# Side-chain effects in a minibinder designed against a halobacterial CTP/GMP synthase operon protein

Target sequence: MSMDAIVAGPDEDDIGEALEAAGADVARVTGVLSRPTLEEAGVLEAELYVLTDVSEATTIPIVCDLNDEIRTVVYARETIPDFIKGQLDLAVDPQLMDAAVVADELTS

Starting binder sequence: SAELMAKRIEDYIRQMGARTLEPNYRLLKRKLEMDIKEAEKEGNDPKLLEELKEFVKVLDEAYEKRKKELEEEAKNQ

Co-folded model of the target and the binder:
């Protein structure tokens, strides 16, 4: 059974590509991130939400409200805002860990 | 530089909370240990190997400090 994952934000560090290579079904969301766009991407049933753009950090509480079982991950170079730290399962810096290593962990 | 990377590792781990500390430590530790094994296999860059071992030391020390801080916070709540 494949994992359903959402990658919100640009994929400049290849986490979406790495998740696909590891066998996940990835829905990619760019542009305006809102409750309806997240629902259309499948957030209600997704197993994993990966945020790559910390300016959209408010989507973390929205995603957790919509799906209380989803795993939340930030994969970004910038400092993680304090208000989401209690709702994250993993917070990874691409400069320290490349996407293949992270995707392998998330899909195993 | 090696000094900047060591500080980045320390800062990264020191910001972790109770949910994220152990998984992030495990991932970064595994990655660094794989890099060490590759550097030992190649055998052609002893400076890199020493830097990687220093990064593991920095990682382990930052982890133990953060773990202790979080355990003390839990006792006081």

The target is a CTP/GMP synthase operon protein from Halobacteria, possibly a single domain of it, and the binder is a 77-residue miniprotein. The site covers the target's L90–V92 strand, the flanking loops and part of the next helix. Target residues L90, V92, L96 and M97 offer a nonpolar surface, accompanied by the acidic D89, D93 and E105.

The starting binder meets this site with R8 and Y12 from helix 1, R19 from the following loop, and T20, N24, L27, L28, R30 and K31 from helix 2. All structures here are computational predictions, and all outcomes come from scoring their interfaces, not from measurement.

## 1. N24S

The calculation strongly favors N24S over the starting design. In binder helix 2, N24 rests against target L90, whereas serine makes a hydrogen bond to the backbone of target A91.

Elsewhere, binder R8 trades its hydrogen bond to target Q95 for one to the R77 backbone. Binder M16 and R19 gain contact with target A91 and G86, respectively, while binder L27 leaves target L90. The smaller side chain may let the binder settle differently along the strand, so the gain need not come from the serine's own bond. This variant becomes the current lead.

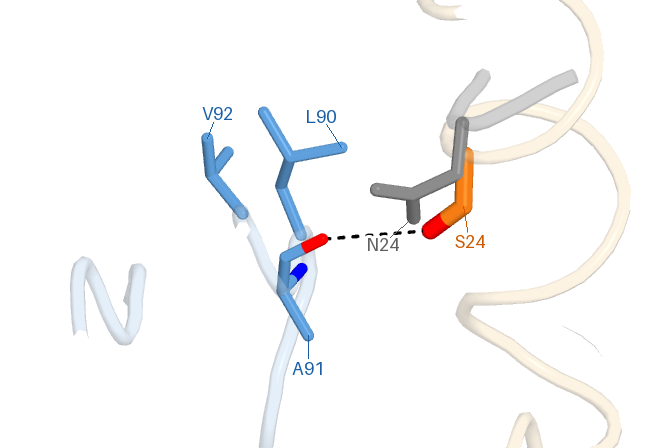
N24S beside target L90, A91 and V92, with the old side chain in gray, the new one in orange and target residues in blue. Each close-up shows one of several predicted models, with close polar atoms joined by dashes; the description keeps to bonds found in a majority of the models.

## 2. R8E/Q15M

R8E/Q15M comes out far behind the current lead in the prediction. Both positions lie in helix 1. Binder R8 forms a salt bridge with target D93, bonds to the R77 backbone and lies against Q95 and L96. Binder Q15 touches target I80 and hydrogen-bonds to its backbone.

The variant cannot be placed reliably on the target, so its contacts are unknown. Repulsion between glutamate and target D93 is plausible, but the mutations cannot be judged separately.

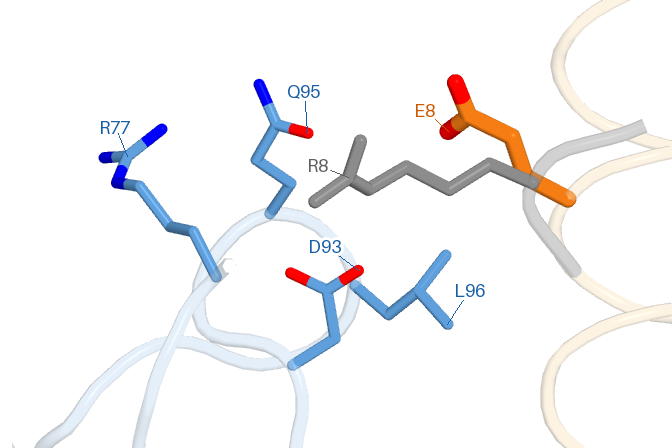
R8E with target R77, D93, Q95 and L96.

## 3. Q15F/S24T

By the score, Q15F/S24T is far inferior to the current lead. Binder Q15 and S24 hydrogen-bond to the target backbone at I80 and A91, respectively. Phenylalanine has no side-chain donor, and threonine keeps a hydroxyl but adds a methyl group close to the strand. Either could disturb the fit, although the prediction gives no dependable arrangement in which to check.

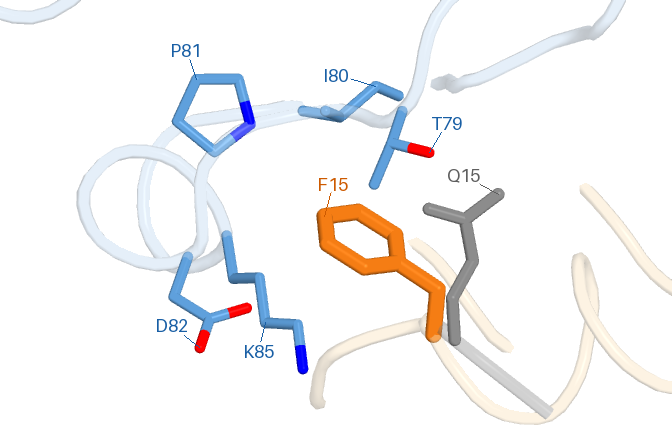
Q15F near target T79, I80, P81, D82 and K85.

## 4. L28Y

L28Y is heavily disfavored by the calculation. The leucine in binder helix 2 contacts target L96. Tyrosine extends this to V92 and M97 and hydrogen-bonds to the D93 backbone. Binder Y12 also gains bonds to the target backbone, while binder R8 loses its bond to R77.

The added contacts do not explain the result. One possibility is that accommodating the large ring costs more than they return.

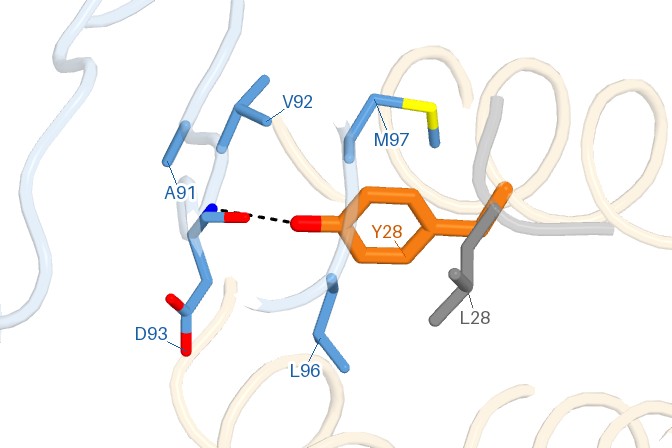
L28Y among target A91, V92, D93, L96 and M97.

## 5. R8H

With R8H, the design falls far behind in the prediction. Histidine still lies against target Q95 and L96 and hydrogen-bonds to D93, but the salt bridge and the bond to the R77 backbone are gone. Histidine is shorter than arginine and mostly neutral, which suggests that this position depends on reach and positive charge.

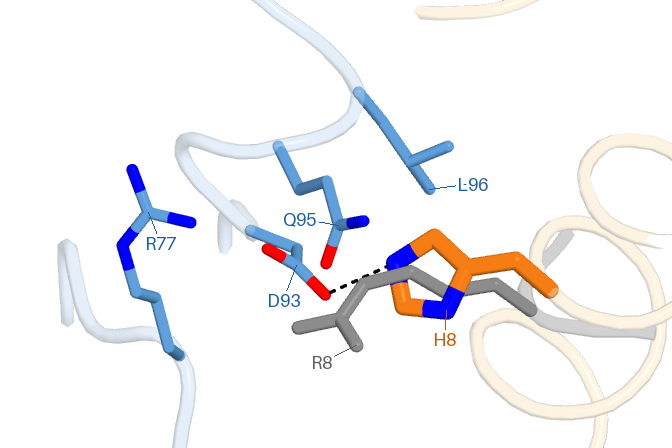
R8H alongside target R77, D93, Q95 and L96.

## 6. P23F

The calculation disfavors P23F by a wide margin. Binder P23, early in helix 2, only grazes target D89 and L90. Phenylalanine presses against target L90 and E105, and neighboring binder S24 loses its hydrogen bond to A91. The ring may push this end of the helix away from the strand, and replacing proline may also alter the local backbone.

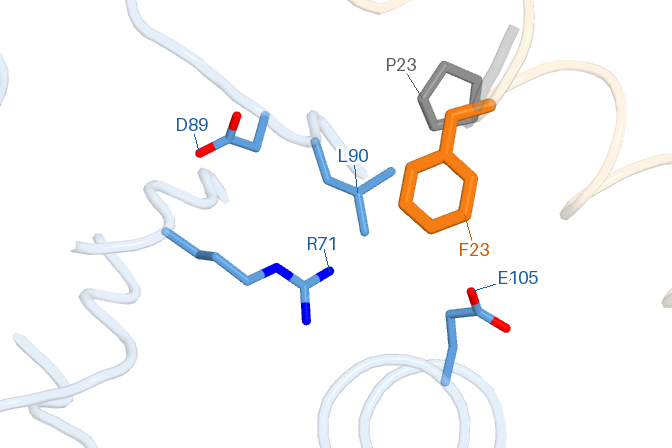
P23F with target R71, D89, L90 and E105.

## 7. L27F

L27F scores as greatly inferior to the current lead. The leucine in binder helix 2 contacts target M97 and E105, and phenylalanine adds V92, V101 and V102. The only loss is between binder R19 and target G86, so the contacts offer little explanation. A rigid ring may suit the shape of this nonpolar patch less well than leucine does.

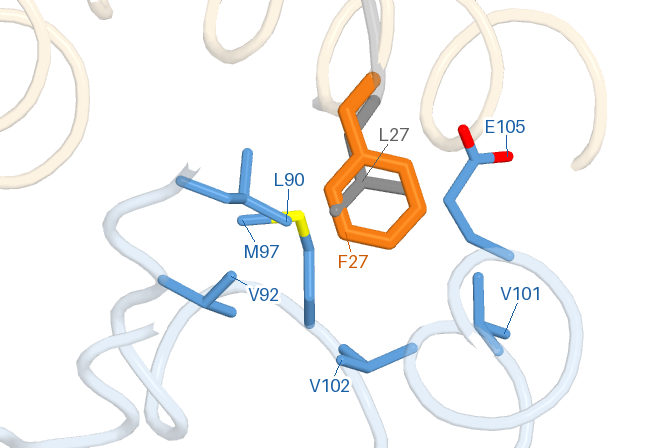
L27F amid target L90, V92, M97, V101, V102 and E105.

## 8. R8Q

The prediction puts R8Q far behind. Glutamine makes a hydrogen bond to target Q95, but gives up the D93 salt bridge, the R77 backbone bond and the packing against Q95 and L96. Binder R19 also loses its packing with target G86. As with histidine, a shorter polar side chain appears unable to replace the long, charged arginine.

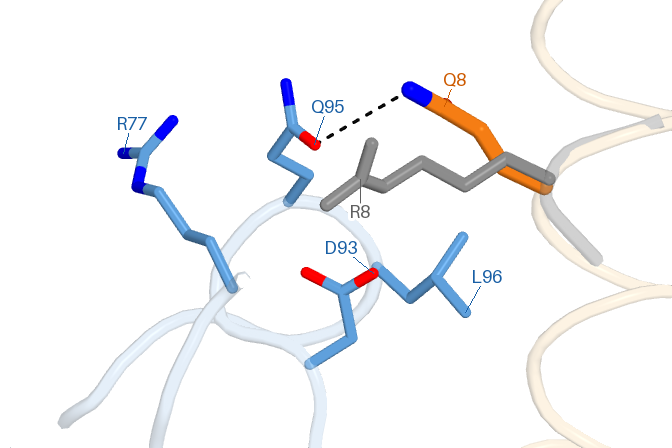
R8Q next to target R77, D93, Q95 and L96.

## 9. R19I/K31I

R19I/K31I comes out about level with the current lead and is not carried forward. In the binder loop, R19 bonds to the backbone of target G86 and L88 and forms a salt bridge with D89, whereas isoleucine only brushes them. In helix 2, I31 keeps the lysine's contact with target M97 and adds V101.

Binder P23 gains contact with target L90, and binder S24 loses its bond to A91. New nonpolar packing may offset the polar losses, or those polar contacts may contribute little.

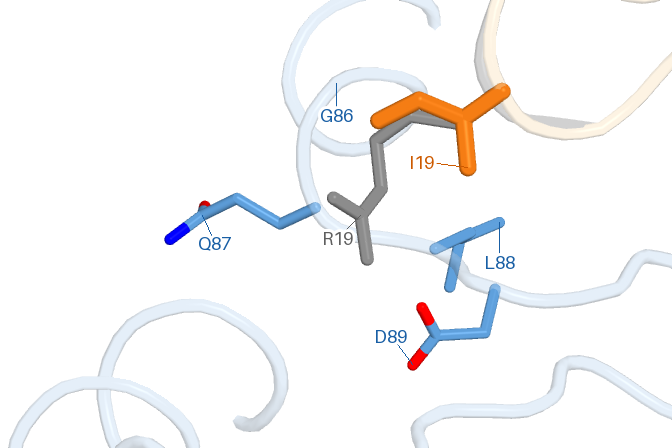
R19I beside target G86, Q87, L88 and D89.

## 10. Q15F

Q15F alone is strongly disfavored by the calculation. Phenylalanine lies against target I80 and K85, and the backbone hydrogen bond with K85 persists, but the glutamine's bond to the I80 backbone is lost. Binder Y12 and R19 lose packing with target A91 and G86, and binder R66 comes near the like-charged target K85. Ring packing seems a poor substitute for the amide's bond, though these other shifts may contribute.

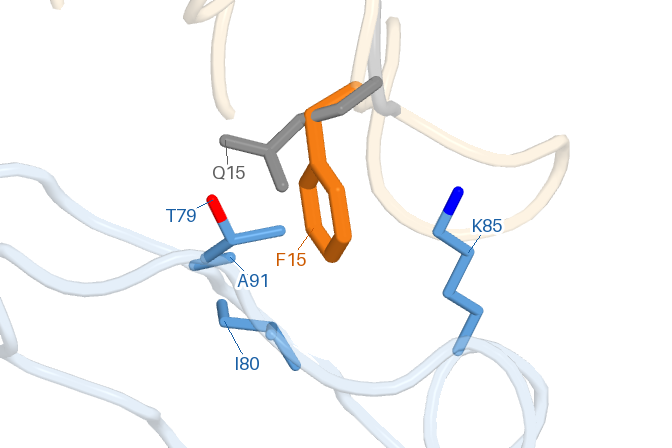
Q15F with target T79, I80, K85 and A91.

## 11. R14Q/K31G

R14Q/K31G comes out ahead in the prediction. Position 14 in helix 1 has no consistent target contact before or after, and glycine at 31 gives up the lysine's contact with target M97. The gains lie nearby, as binder L27 reaches target V101 and V102, and binder R30 settles against V101.

Removing the lysine may let helix 2 approach the target helix more closely, but neither mutation is tested alone. Both join N24S in the current lead.

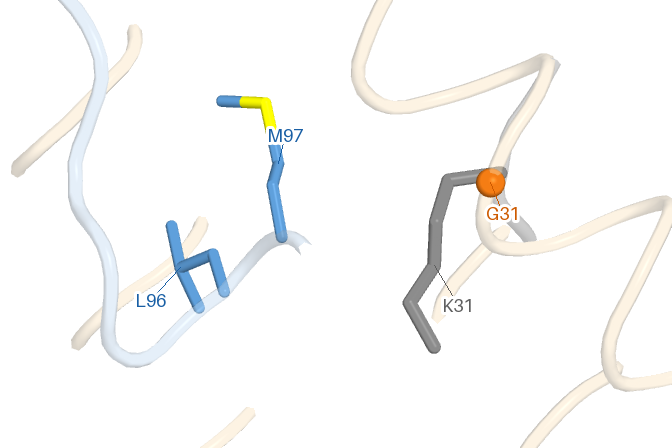
K31G near target L96 and M97.

## 12. L4K/M5W

L4K/M5W is inferior to the current lead by the score. Early in helix 1, neither leucine nor lysine at position 4 steadily engages the target. Binder M5 only skims target Q95 and L96, while tryptophan packs against both, and binder I9 loses contact with L96. The ring may displace useful packing, although an effect of L4K within the binder is also possible.

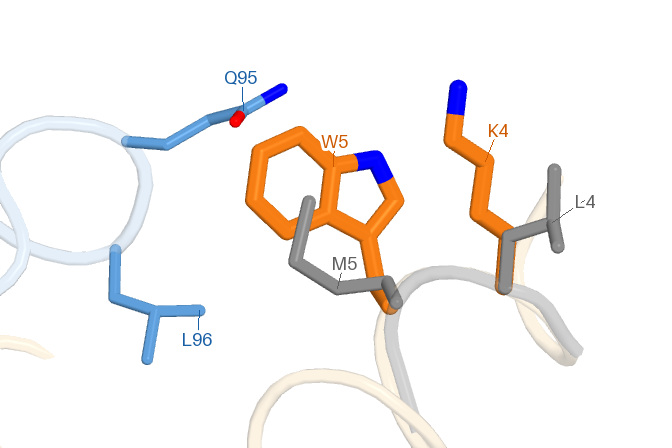
L4K/M5W with target Q95 and L96.

## 13. Y12F/R30E

The calculation heavily disfavors Y12F/R30E. Phenylalanine keeps the tyrosine's packing across target A91, V92, D93, L96 and M97, but lacks the hydroxyl to bond with the A91 backbone. Binder R30 rests on target V101 and forms salt bridges with D104 and E105. Glutamate loses these and places a negative charge near E105, while binder L27 also leaves V101.

Charge reversal is a likely cost, but its share cannot be separated from that of the missing hydroxyl.

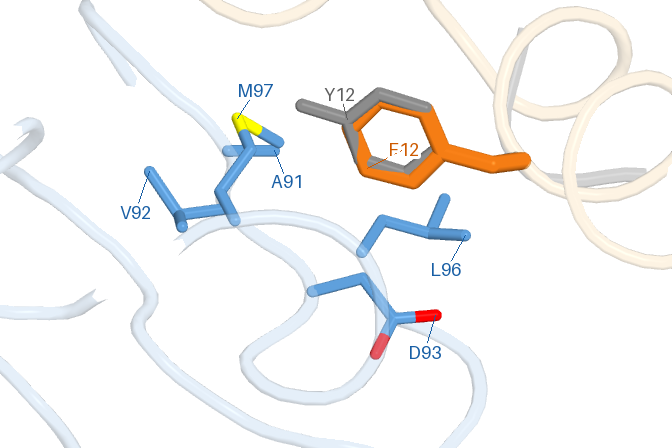
Y12F among target A91, V92, D93, L96 and M97.

## 14. L27R/R30D

L27R/R30D finishes far behind in the prediction. In the current lead, binder L27 covers target M97, V101, V102 and E105, and binder R30 pairs with the acidic D104 and E105. No trustworthy complex emerges for the variant. Presumably arginine is ill suited to the largely nonpolar patch, aspartate is repelled by the acidic pair, or both.

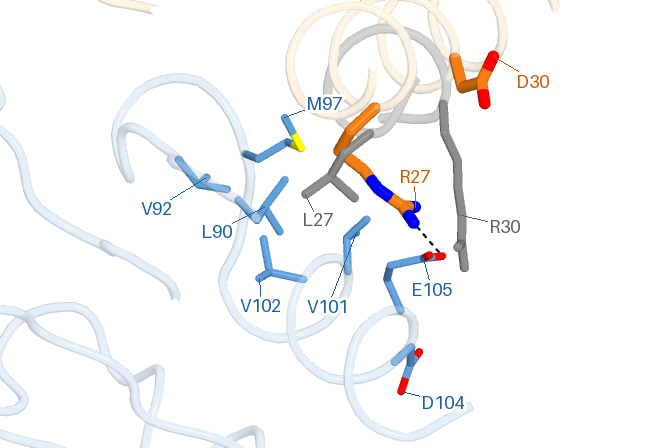
L27R/R30D with target residues including M97, V101, V102, D104 and E105.

## 15. S24P/L28M

By the score, S24P/L28M is far inferior. Binder S24 has only glancing contact with target L90 and A91 in the current lead, and proline contacts M97 instead. Methionine at 28 keeps the leucine's partners, target L96 and M97.

Binder I9, Q15 and M16 lose their packing with target L96, I80 and A91, respectively. A proline directly after binder P23 could distort helix 2 and shift helix 1, but the methionine may also play a part.

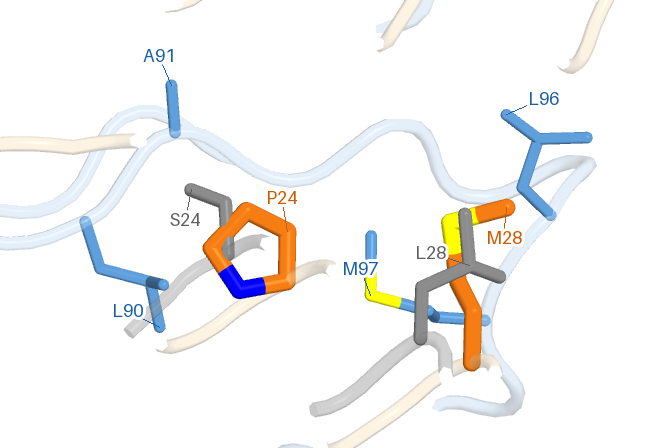
S24P/L28M beside target L90, A91, L96 and M97.

## 16. M5I/Y12R

M5I/Y12R is disfavored by a large margin in the calculation. Position 5 stays at the fringe of the interface. Arginine at 12 forms a salt bridge with target D93, touches I80 and bonds to the backbone of A76, E78 and V92. It gives up the tyrosine's bond to A91 and its packing with A91, V92, L96 and M97.

Among other shifts, binder L27 and R30 both leave target V101. The new polar contacts apparently fail to make up for the lost nonpolar coverage.

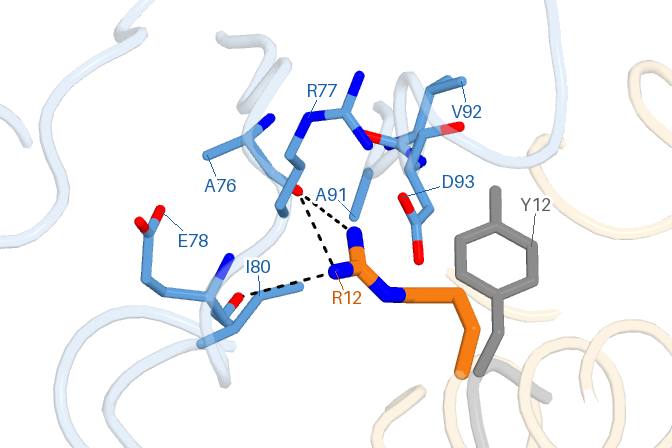
Y12R with target residues including A76, E78, I80, A91, V92 and D93.

## 17. R30Y/M34D

The prediction places R30Y/M34D behind the current lead. Tyrosine keeps the arginine's contact with target V101 but cannot form salt bridges with D104 and E105. Farther along helix 2, binder M34 also rests on V101, while aspartate makes no lasting contact. Binder L27 loses V101 too, and binder R19 shifts from target G86 toward L88. Lost charge pairing and reduced coverage of V101 may both matter.

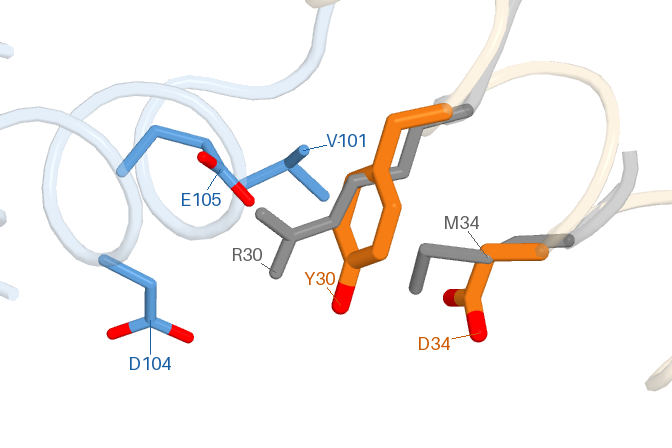
R30Y/M34D near target V101, D104 and E105.

## 18. L28Y

L28Y, now made in the N24S/R14Q/K31G background, is again strongly disfavored by the calculation. Tyrosine contacts target L96 and M97, just as leucine does, while binder R19 loses its hydrogen bond and packing with target G86. The local contacts do not account for so large a drop, but the same result in both backgrounds suggests that tyrosine fits this position poorly.

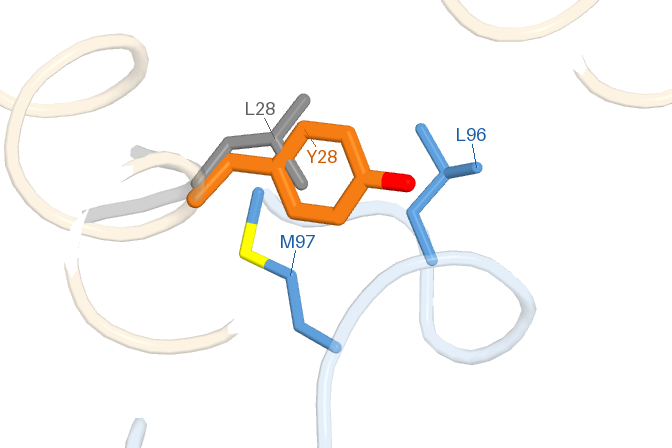
L28Y with target L96 and M97.

## The final design

The best design overall is N24S/R14Q/K31G. It comes out far ahead of the starting design, and its interface is predicted with confidence.

Final binder sequence: SAELMAKRIEDYIQQMGARTLEPSYRLLKRGLEMDIKEAEKEGNDPKLLEELKEFVKVLDEAYEKRKKELEEEAKNQ

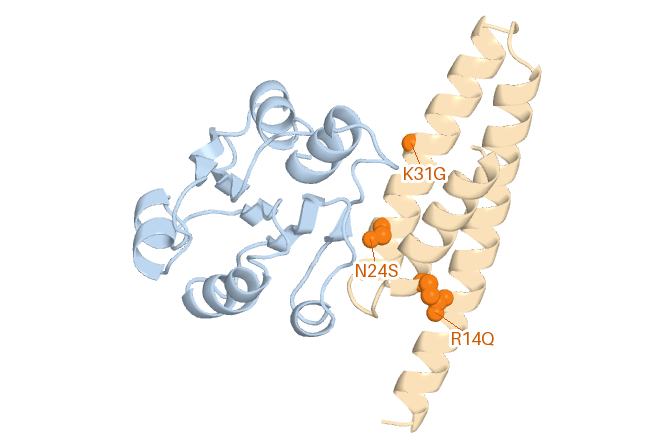
The final complex, with the target in pale blue, the binder in pale orange and side chains that differ from the start as orange spheres.

## What the predictions favor at this site

On binder helix 1, the predictions favor arginine at 8 to reach target D93 and the R77 backbone, and glutamine at 15 to bond with the I80 backbone. Single mutations support both choices. Tyrosine at 12 combines broad nonpolar packing with a bond to the target A91 backbone, although it is replaced only in paired mutations.

On helix 2, they favor leucines at 27 and 28 over target L96, M97, V101 and V102. Paired mutations also point to a positive side chain at 30 facing target D104 and E105, and a nonpolar one at 34 against V101. Serine is preferred to asparagine at 24, perhaps for its size, since its hydrogen bond does not persist in the final design. Position 31 accepts glycine alongside R14Q, and the loop residue R19 can give way to isoleucine alongside K31I.

The predictions argue against shorter or neutral replacements for binder R8, phenylalanine at 15, 23 or 27, and tyrosine at 28. Less directly, they disfavor acidic residues at 30, arginine at 12 or 27, and proline at 24. Larger rings often add contacts here and still fall behind, so the favored binder covers the nonpolar patch with Y12 and moderately sized aliphatic side chains, with arginines facing the acidic residues around it.